The binder covers a largely helical surface on an AcrR-family DNA-binding transcriptional regulator from Allokutzneria. The surface includes a basic stretch near the N terminus, a nonpolar patch of leucine and methionine, and a neighbouring helix and loop that mix charged and uncharged side chains.

Target sequence: MTTEPGLRERKKKRTRTALVRAAIALFTEQGYEQTTVAQIAAAADVSTRTFFDHFPTKEDVLFMHATERTELVKHMIESCDGSETPGELLVRVLKENLLTTVWNQDIVSGAVTLRLKLIKTVPAIQAFALQRLLEVEEQLTDALCAAYPDRLTRYEAAVMVGSTIGGILGALRLTVLDHDDPEKVRESLLQAIDVTSRGLRHFDTAASVPLS

The starting 75-residue minibinder: MSRGSRLTPEERERGLAFVRELRDLIKEYGKPAGDLEVYRIQLKIDFDVDEDEIEELREEDPELFEELEELYERR

Backbone model:
């Protein structure tokens, strides 16, 4: 009862980070399929019960902070002041988040590269990632639509979100494993956002397009 | 008062570099996406830092953080 809540949260966060770093190191050194939760927990100097306190499955380690990242992006969209078009807001939100995802060479770029490689080569990871992607797209579509209730139909918001995320994923798949430095990966992703943003401007000036 | 540093020199340098990049990006667009809480959440997610560690970064370069926060306040 005398433990401060802040101390507990800091310890929990450090343990989570240690587990992710251990998992990434083991997945890289010996392979995803060959790495057990027990090995990850031992490498992070914690019990397997502690692992499951942080991650429901081994797969969830690869997607640490995915929920928090989605909530951040939703918050950024929901807190807009209405002075931007939907396309302008989406581009700015994604560019700001892109900086943090690929700029940290020690943690983020290694985790992104490994995640993309495993999505391509391990069917269970591919299925997991696809299910999460569909959930994220629906959540962001809802947020964008709610932020612009008089400007966008849900269909239009879905097309904007899906096309932009698809462009980013396309750029990631083509630049991963090319031995490019993180700055080249960052530039490629920013270019993908710029390319897709030209299509998004359709929704800035036109009324809703009826489906036929 | 004086707790030891919780960040390594490398972690501090990377955290401050991120804050500089975010400031420069916001200046490019003229305003940030979202409100003042956004940059703090981004630091927590991407550098796995807590509120005390964010304050450690602020104490290392208070002018940088003040500049960034003013950009969020002007939105």
């Amino acid at each position: 009862m005398t433990t401060e809540p802040g101390l507990r949260e800091r310890k929990k966060k450090r343990t989570r980070t240690a587990l992710v770093r251990a998992a990434i190191a083991l997945f890289t050194e010996q392979g995803y399929e060959q790495t057990t939760v027990a090995q990850i927990a031992a490498a992070a100097d914690v019990s397997t019960r502690t692992f499951f306190d942080h991650f429901p499955t081994k797969e969830d380690v690869l997607f640490m902070h995915a929920t928090e990242r989605t909530e951040l992006v939703k918050h950024m969209i929901e807190s807009c002041d209405g002075s931007e078009t939907p396309g302008e807001l989406l581009v700015r939100v994604l560019k700001e988040n892109l900086l943090t995802t690929v700029w940290n060479q020690d943690i983020v770029s290694g985790a992104v590269t490994l995640r993309l490689k495993l999505i391509k080569t391990v069917p269970a990871i591919q299925a997991f990632a696809l299910q999460r992607l569909l959930e994220v797209e629906e959540q962001l579509t809802d947020a964008l639509c709610a932020a612009y209730p008089d400007r966008l139909t849900r269909y239009e918001a879905a097309v904007m979100v899906g096309s932009t995320i698809g462009g980013i994923l396309g750029a990631l798949r083509l630049t991963v494993l090319d031995h490019d430095d993180p700055e080249k990966v960052r530039e490629s992703l920013l270019q993908a956002i710029d390319v897709t943003s030209r299509g998004l401007r359709h929704f800035d000036t036109a009324a809703s397009v009826p489906l036929s | 008062m004086s707790r030891g540093s919780r960040l390594t020199p490398e972690e501090r340098e990377r955290g401050l570099a991120f804050v500089r990049e975010l400031r420069d990006l916001i200046k490019e667009y003229g305003k940030p996406a979202g409100d003042l809480e956004v940059y703090r959440i981004q630091l927590k997610i991407d550098f796995d830092v807590d509120e005390d560690e964010i304050e450690e970064l602020r104490e290392e370069d208070p002018e940088l953080f003040e500049e960034l926060e003013e950009l969020y306040e002007r939105r």

All structures and outcomes here are computed rather than measured, and real binding may differ. Each mutant is made from the best design so far, called the parent, and compared with it. Mutations are always in the binder.

What happens when L22W, A33I and K44E alter the first helix, the following loop and the second helix?

Result: The mutant ranks worse. In the parent, Ala33 nestles against the target's Met76, Arg92 and Val93 and hydrogen-bonds through its backbone to Glu96; Ile33 only rests against Glu96. The binder shifts, with Trp22 meeting target Thr100 instead of Glu96 and the Glu44 backbone bonding to target Lys13. Isoleucine may be too bulky for the loop's niche, though the other mutations could also move the binder.

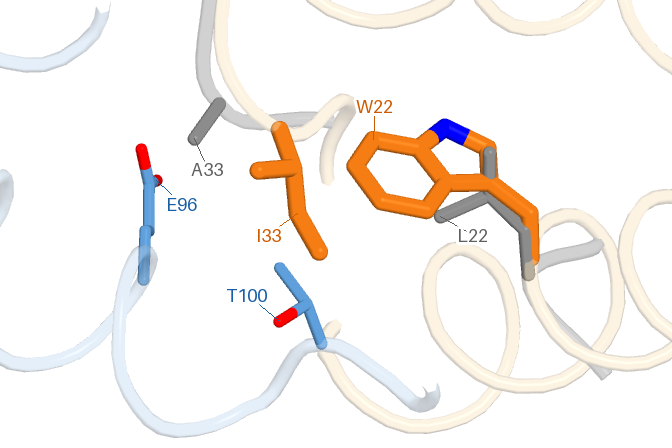
A33I and L22W near target Glu96 and Thr100, with the old binder overlaid on the new pose, old side chains gray, new ones orange and target residues blue. In every panel, a dashed line is a polar contact in that particular model; the text follows the consensus of the predictions, so the two can differ.

How does the binder fare with F18M, F47M and D52P?

Result: Predicted affinity is lower. Phe18 lies against target Thr100, whereas Met18 only grazes Trp103, and binder position 47 stays marginal. Pro52, in the third helix, gives up aspartate's salt bridge to target Arg10. Either loss could matter.

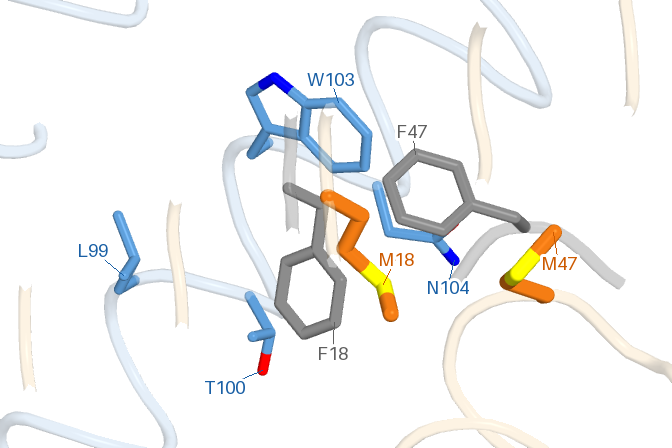
F18M and F47M beside target Leu99, Thr100, Trp103 and Asn104.

What do the loop mutations R6E, P32Q and D48N do together?

Result: This is a far poorer predicted binder, with no reliable placement on the target. Glu6 might be expected to relieve repulsion from the target's Arg10 and Arg14. But the mutant also replaces Pro32, whose backbone bonds to target Arg92, and removes Asp48's charge beside target Lys13, which may outweigh any benefit.

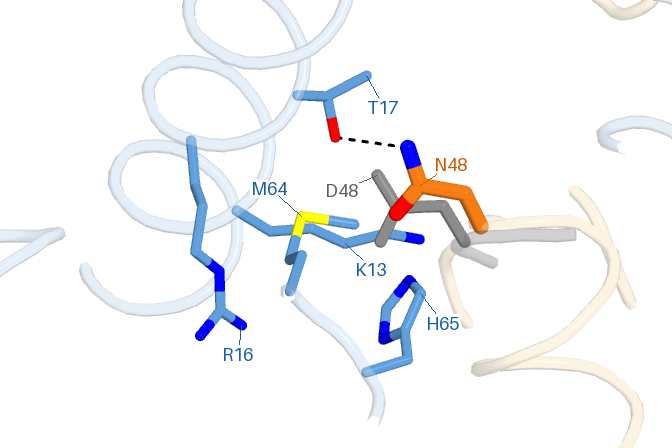
D48N among target Lys13, Arg16, Thr17 and His65.

Suppose the first two helices receive L25V, I41V and D46F: what follows?

Result: The mutant underperforms in silico. Val25 touches target Leu99 instead of Glu96, and Val41 still meets target Leu72. Phe46 leans on the target's Arg69 and Asn104 but cannot make aspartate's salt bridge to Arg69 or hydrogen bond to Thr100. Its packing may not repay those losses.

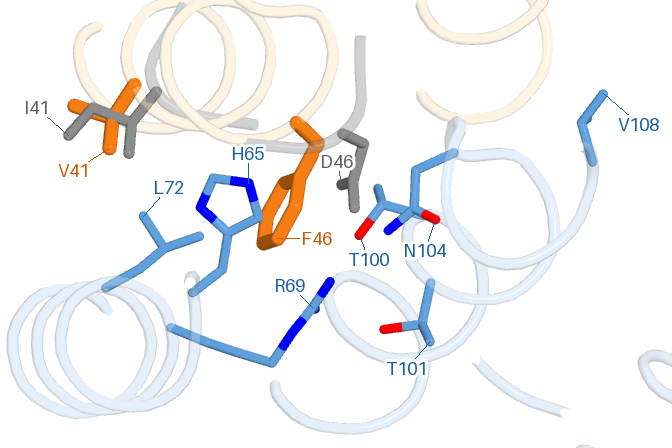
D46F and I41V with target Arg69, Leu72, Thr100 and Asn104.

What about I41F, D46M and R75T?

Result: The design ranks far worse, and its position is too uncertain to read contacts from. In the parent, Ile41 touches target Leu72, Asp46 pairs with target Arg69, and the terminal Arg75 bonds to the backbone of target Ser79. Disturbing any of these could contribute.

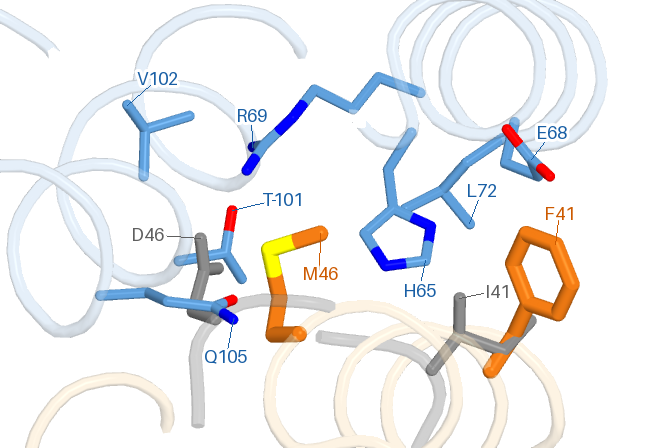
D46M and I41F near target Glu68, Arg69, Leu72 and Val102.

Where do A17L, A33F and K44G lead?

Result: Predicted affinity is much lower, and no dependable complex emerges. The binder's Ala17 and Lys44 have little contact to lose, so suspicion falls on putting a large ring in Ala33's niche. Glycine could also loosen the second helix.

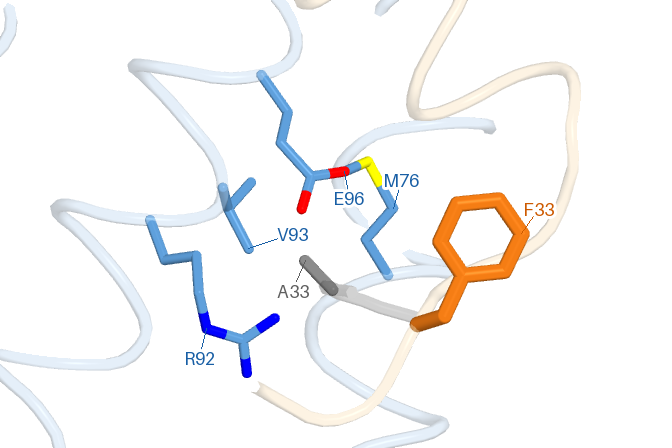
A33F overlaid on the parent's pose, with target Met76, Arg92, Val93 and Glu96.

How does the loop after the first helix respond to K31Y, P32E and G34L?

Result: The mutant underperforms badly in silico and cannot be placed with confidence. The parent's Lys31 forms a salt bridge to target Asp81 and a hydrogen bond to Ser83. Tyrosine lacks its charge, and replacing both proline and glycine probably changes the loop's shape.

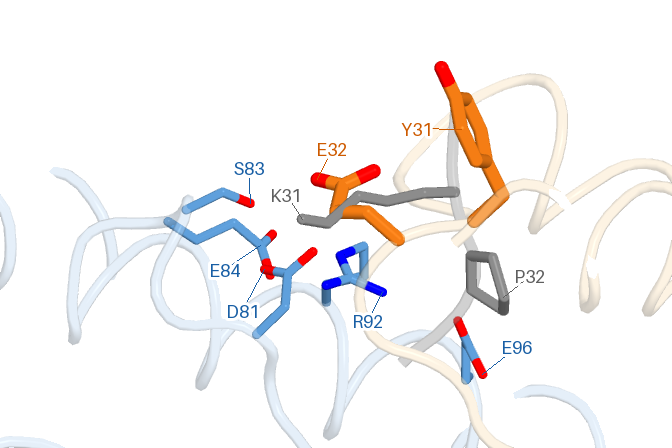
K31Y and P32E overlaid on the parent's pose, with target Asp81, Ser83, Glu84 and Arg92.

What comes of combining K31A, K44E and D46Y?

Result: It is a poorer predicted binder, with an uncertain binding position. The mutations remove the charges that pair Lys31 with target Asp81 and Asp46 with target Arg69, and reverse the charge at binder position 44. Their separate effects cannot be told apart.

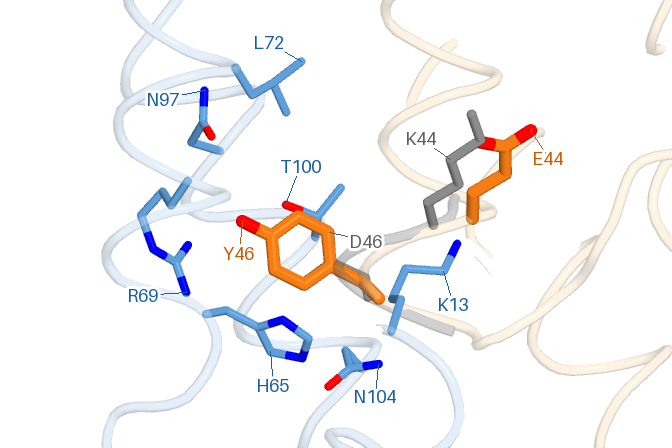
D46Y and K44E with target Lys13, His65, Arg69 and Asn97.

Do F18Y, E21D and D35Y change the ranking?

Result: The mutant ranks worse. Tyr18 keeps target Thr100 and adds Asn104, while Asp21 touches target Trp103 instead of Leu99. In the loop, Tyr35 exchanges aspartate's hydrogen bond to target His75 for one to the Ser79 backbone. These trades do not clearly explain the decline.

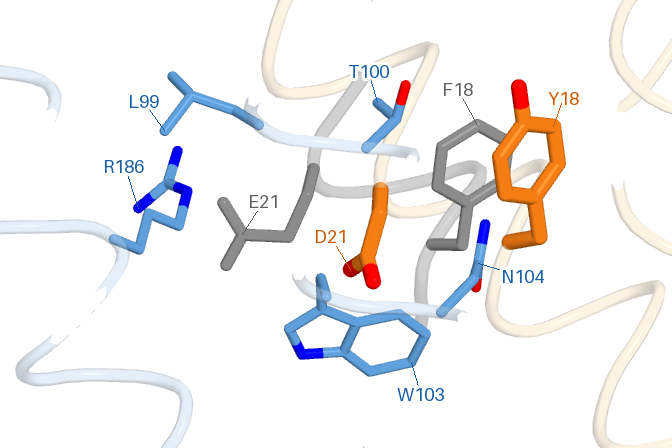
E21D and F18Y beside target Leu99, Thr100, Trp103 and Asn104.

What would you expect from P32Y, V38N and E53Q?

Result: Predicted affinity is far lower, with no trustworthy arrangement of the chains. The parent's Val38, on the second helix, covers the target's Leu72 and Met76, a nonpolar patch likely to suit asparagine poorly. Losing the rigid Pro32 may also hurt the binder, whereas its Glu53 has no lasting contact to lose.

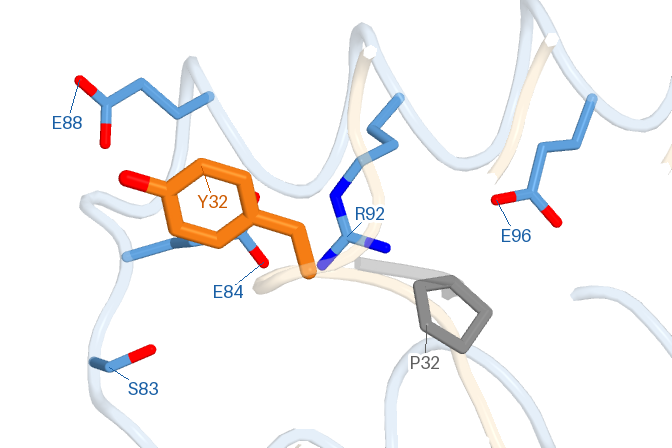
P32Y overlaid on the parent's pose, near target Ser83, Glu84 and Arg92.

And if the mutations are E21V, D35H and I41P?

Result: The mutant ranks much worse, and its placement is unresolved. In the parent these residues touch the target's Leu99, His75 and Leu72, respectively. Proline within the second helix is a plausible cause, since it cannot donate a helical backbone hydrogen bond.

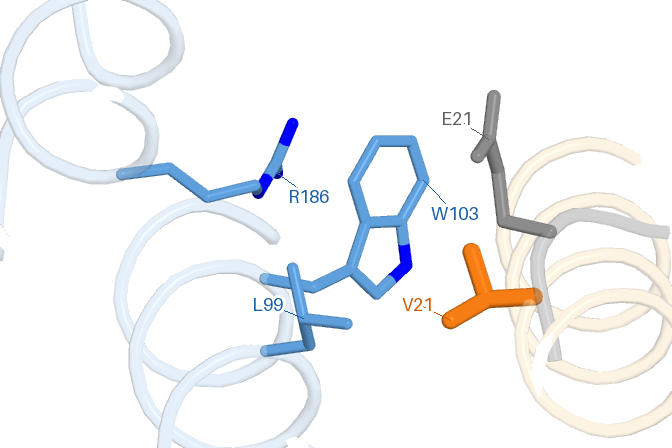
E21V with target Leu99, Trp103 and Arg186.

How do L25F, Y29Q and A33S affect the first helix and its loop?

Result: The mutant outperforms the parent in silico. Where Leu25 meets only target Glu96, Phe25 spreads across Arg92, Lys95, Glu96 and Leu99; long charged side chains offer carbon-rich stems for a ring to rest on. Ser33 stays against target Met76 and hydrogen-bonds to Arg92 and Glu96, adding polarity with little bulk. Gln29 keeps target Arg92 but loses tyrosine's bond to Lys95. No mutation can be credited alone, and all three pass into the new parent.

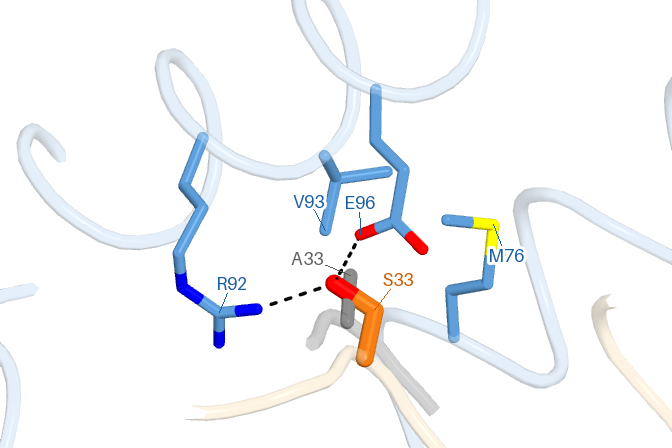
A33S among target Met76, Arg92, Val93 and Glu96.

On this parent, what is the effect of E11D, R14Y and D50F?

Result: The mutant is a much poorer predicted binder. Asp11 stays off the interface, Tyr14 touches target Val108 instead of Trp103, and Phe50 gains packing against the target's Glu9, Arg10 and Lys13. However, salt bridges from binder Asp48 to target Arg16 and binder Glu53 to target Lys13 disappear, with Glu53 turning to target Arg14. A ring may unsettle this charged network.

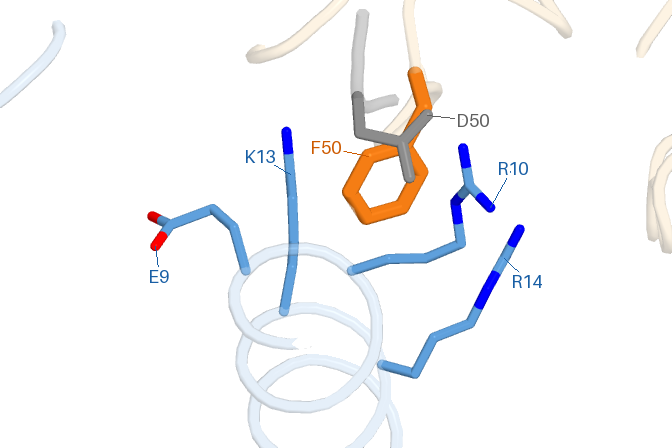
D50F beside target Glu9, Arg10, Lys13 and Arg14.

How do K31R, I41E and I45L compare with the residues they replace?

Result: The combination underperforms by a wide margin in silico. Arg31 keeps lysine's charge but loses its links to the target's Asp81, Ser83 and Glu84, remaining beside the like-charged Arg92. Glu41 brings a charge against target Leu72, probably unfavorably. Leu45 preserves isoleucine's contacts with the target's His65, Glu68 and Arg69.

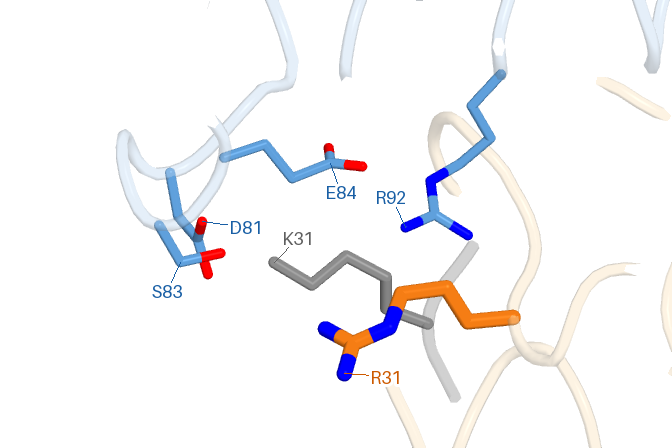
K31R with target Asp81, Ser83, Glu84 and Arg92.

What happens with R12I, R14V and D46Y?

Result: Predicted affinity is higher, and this mutant becomes the parent. Tyr46 gives up aspartate's salt bridge to target Arg69 and bonds to Thr100 and Asn104, but lies against Arg69, Leu72 and Val102 and hydrogen-bonds to Asn97. Ile12 makes no steady contact, and Val14 loses arginine's contact with target Trp103. Meanwhile binder Phe18 settles on the target's Thr101 and Val102. A ring with a polar tip seems to suit this mixed site, yet D46Y also appears in the poorer mutant with K31A and K44E, so its companions evidently matter.

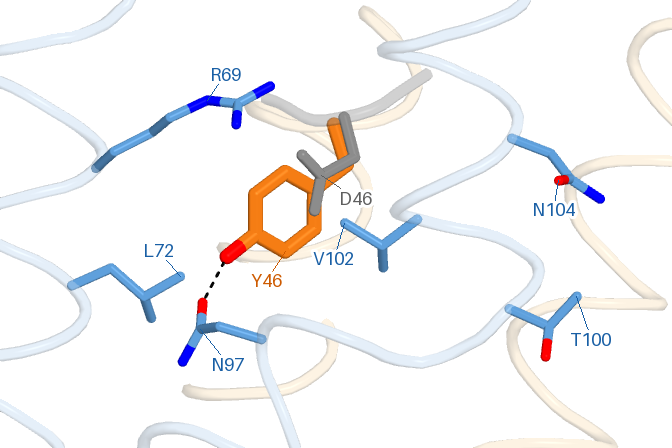
D46Y among target Arg69, Leu72, Asn97 and Val102.

What do E21R, F25Y and S33P bring?

Result: The mutant ranks far worse. Glu21's hydrogen bonds to the target's Thr100 and Thr101 give way to a salt bridge between Arg21 and target Asp106. The binder shifts, leaving Tyr25 on the target's Leu99 and Trp103, away from Arg92, Lys95 and Glu96. Pro33 touches target Glu96 without serine's hydrogen bonds. The new charge pair apparently cannot offset these losses.

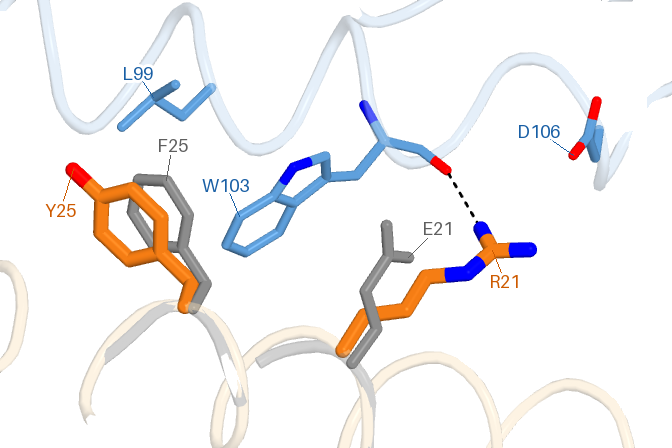
E21R and F25Y near target Leu99, Trp103 and Asp106, with the old binder overlaid on the new pose.

The best design overall carries R12I, R14V, L25F, Y29Q, A33S and D46Y. It ranks far better than the start, and its interface is predicted with confidence.

Final sequence: MSRGSRLTPEEIEVGLAFVRELRDFIKEQGKPSGDLEVYRIQLKIYFDVDEDEIEELREEDPELFEELEELYERR

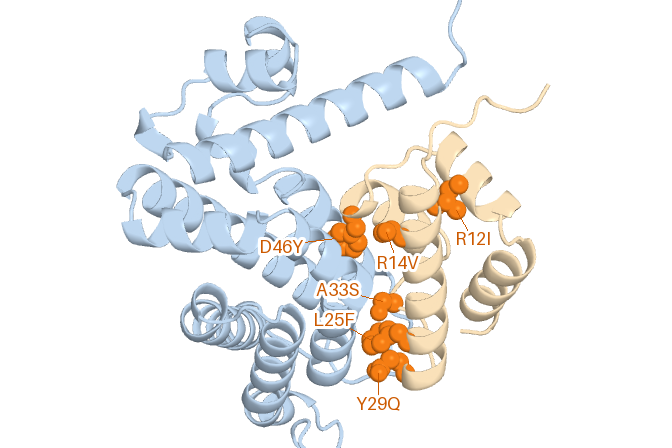
The whole final complex, with the target pale blue, the binder pale orange and side chains that differ from the start as orange spheres.

What, then, does this target want from a binder? Because the mutations come in groups, each preference is an inference. On the binder's first helix, the predictions favor Phe25 across the target's Arg92, Lys95, Glu96 and Leu99, Phe18 against target Thr101 and Val102, and Glu21 hydrogen-bonding to target Thr100 and Thr101. In the loop, they favor Lys31 beside target Ser83 and Glu84, a rigid Pro32, and a small, polar Ser33 reaching target Arg92 and Glu96.

On the second helix, they favor aliphatic Val38, Ile41 and Ile45 over the target's Leu72 and Met76 patch and, with the loop intact, Tyr46 bonding to target Asn97. Beyond it, the binder's acidic Asp48, Asp50 and Asp52 complement the target's Arg10 and Lys13. The predictions disfavor designs with bulk or proline at binder position 33, replacements for Lys31 or Pro32, polar groups or proline facing the nonpolar patch, or fewer acidic side chains beside the target's basic stretch.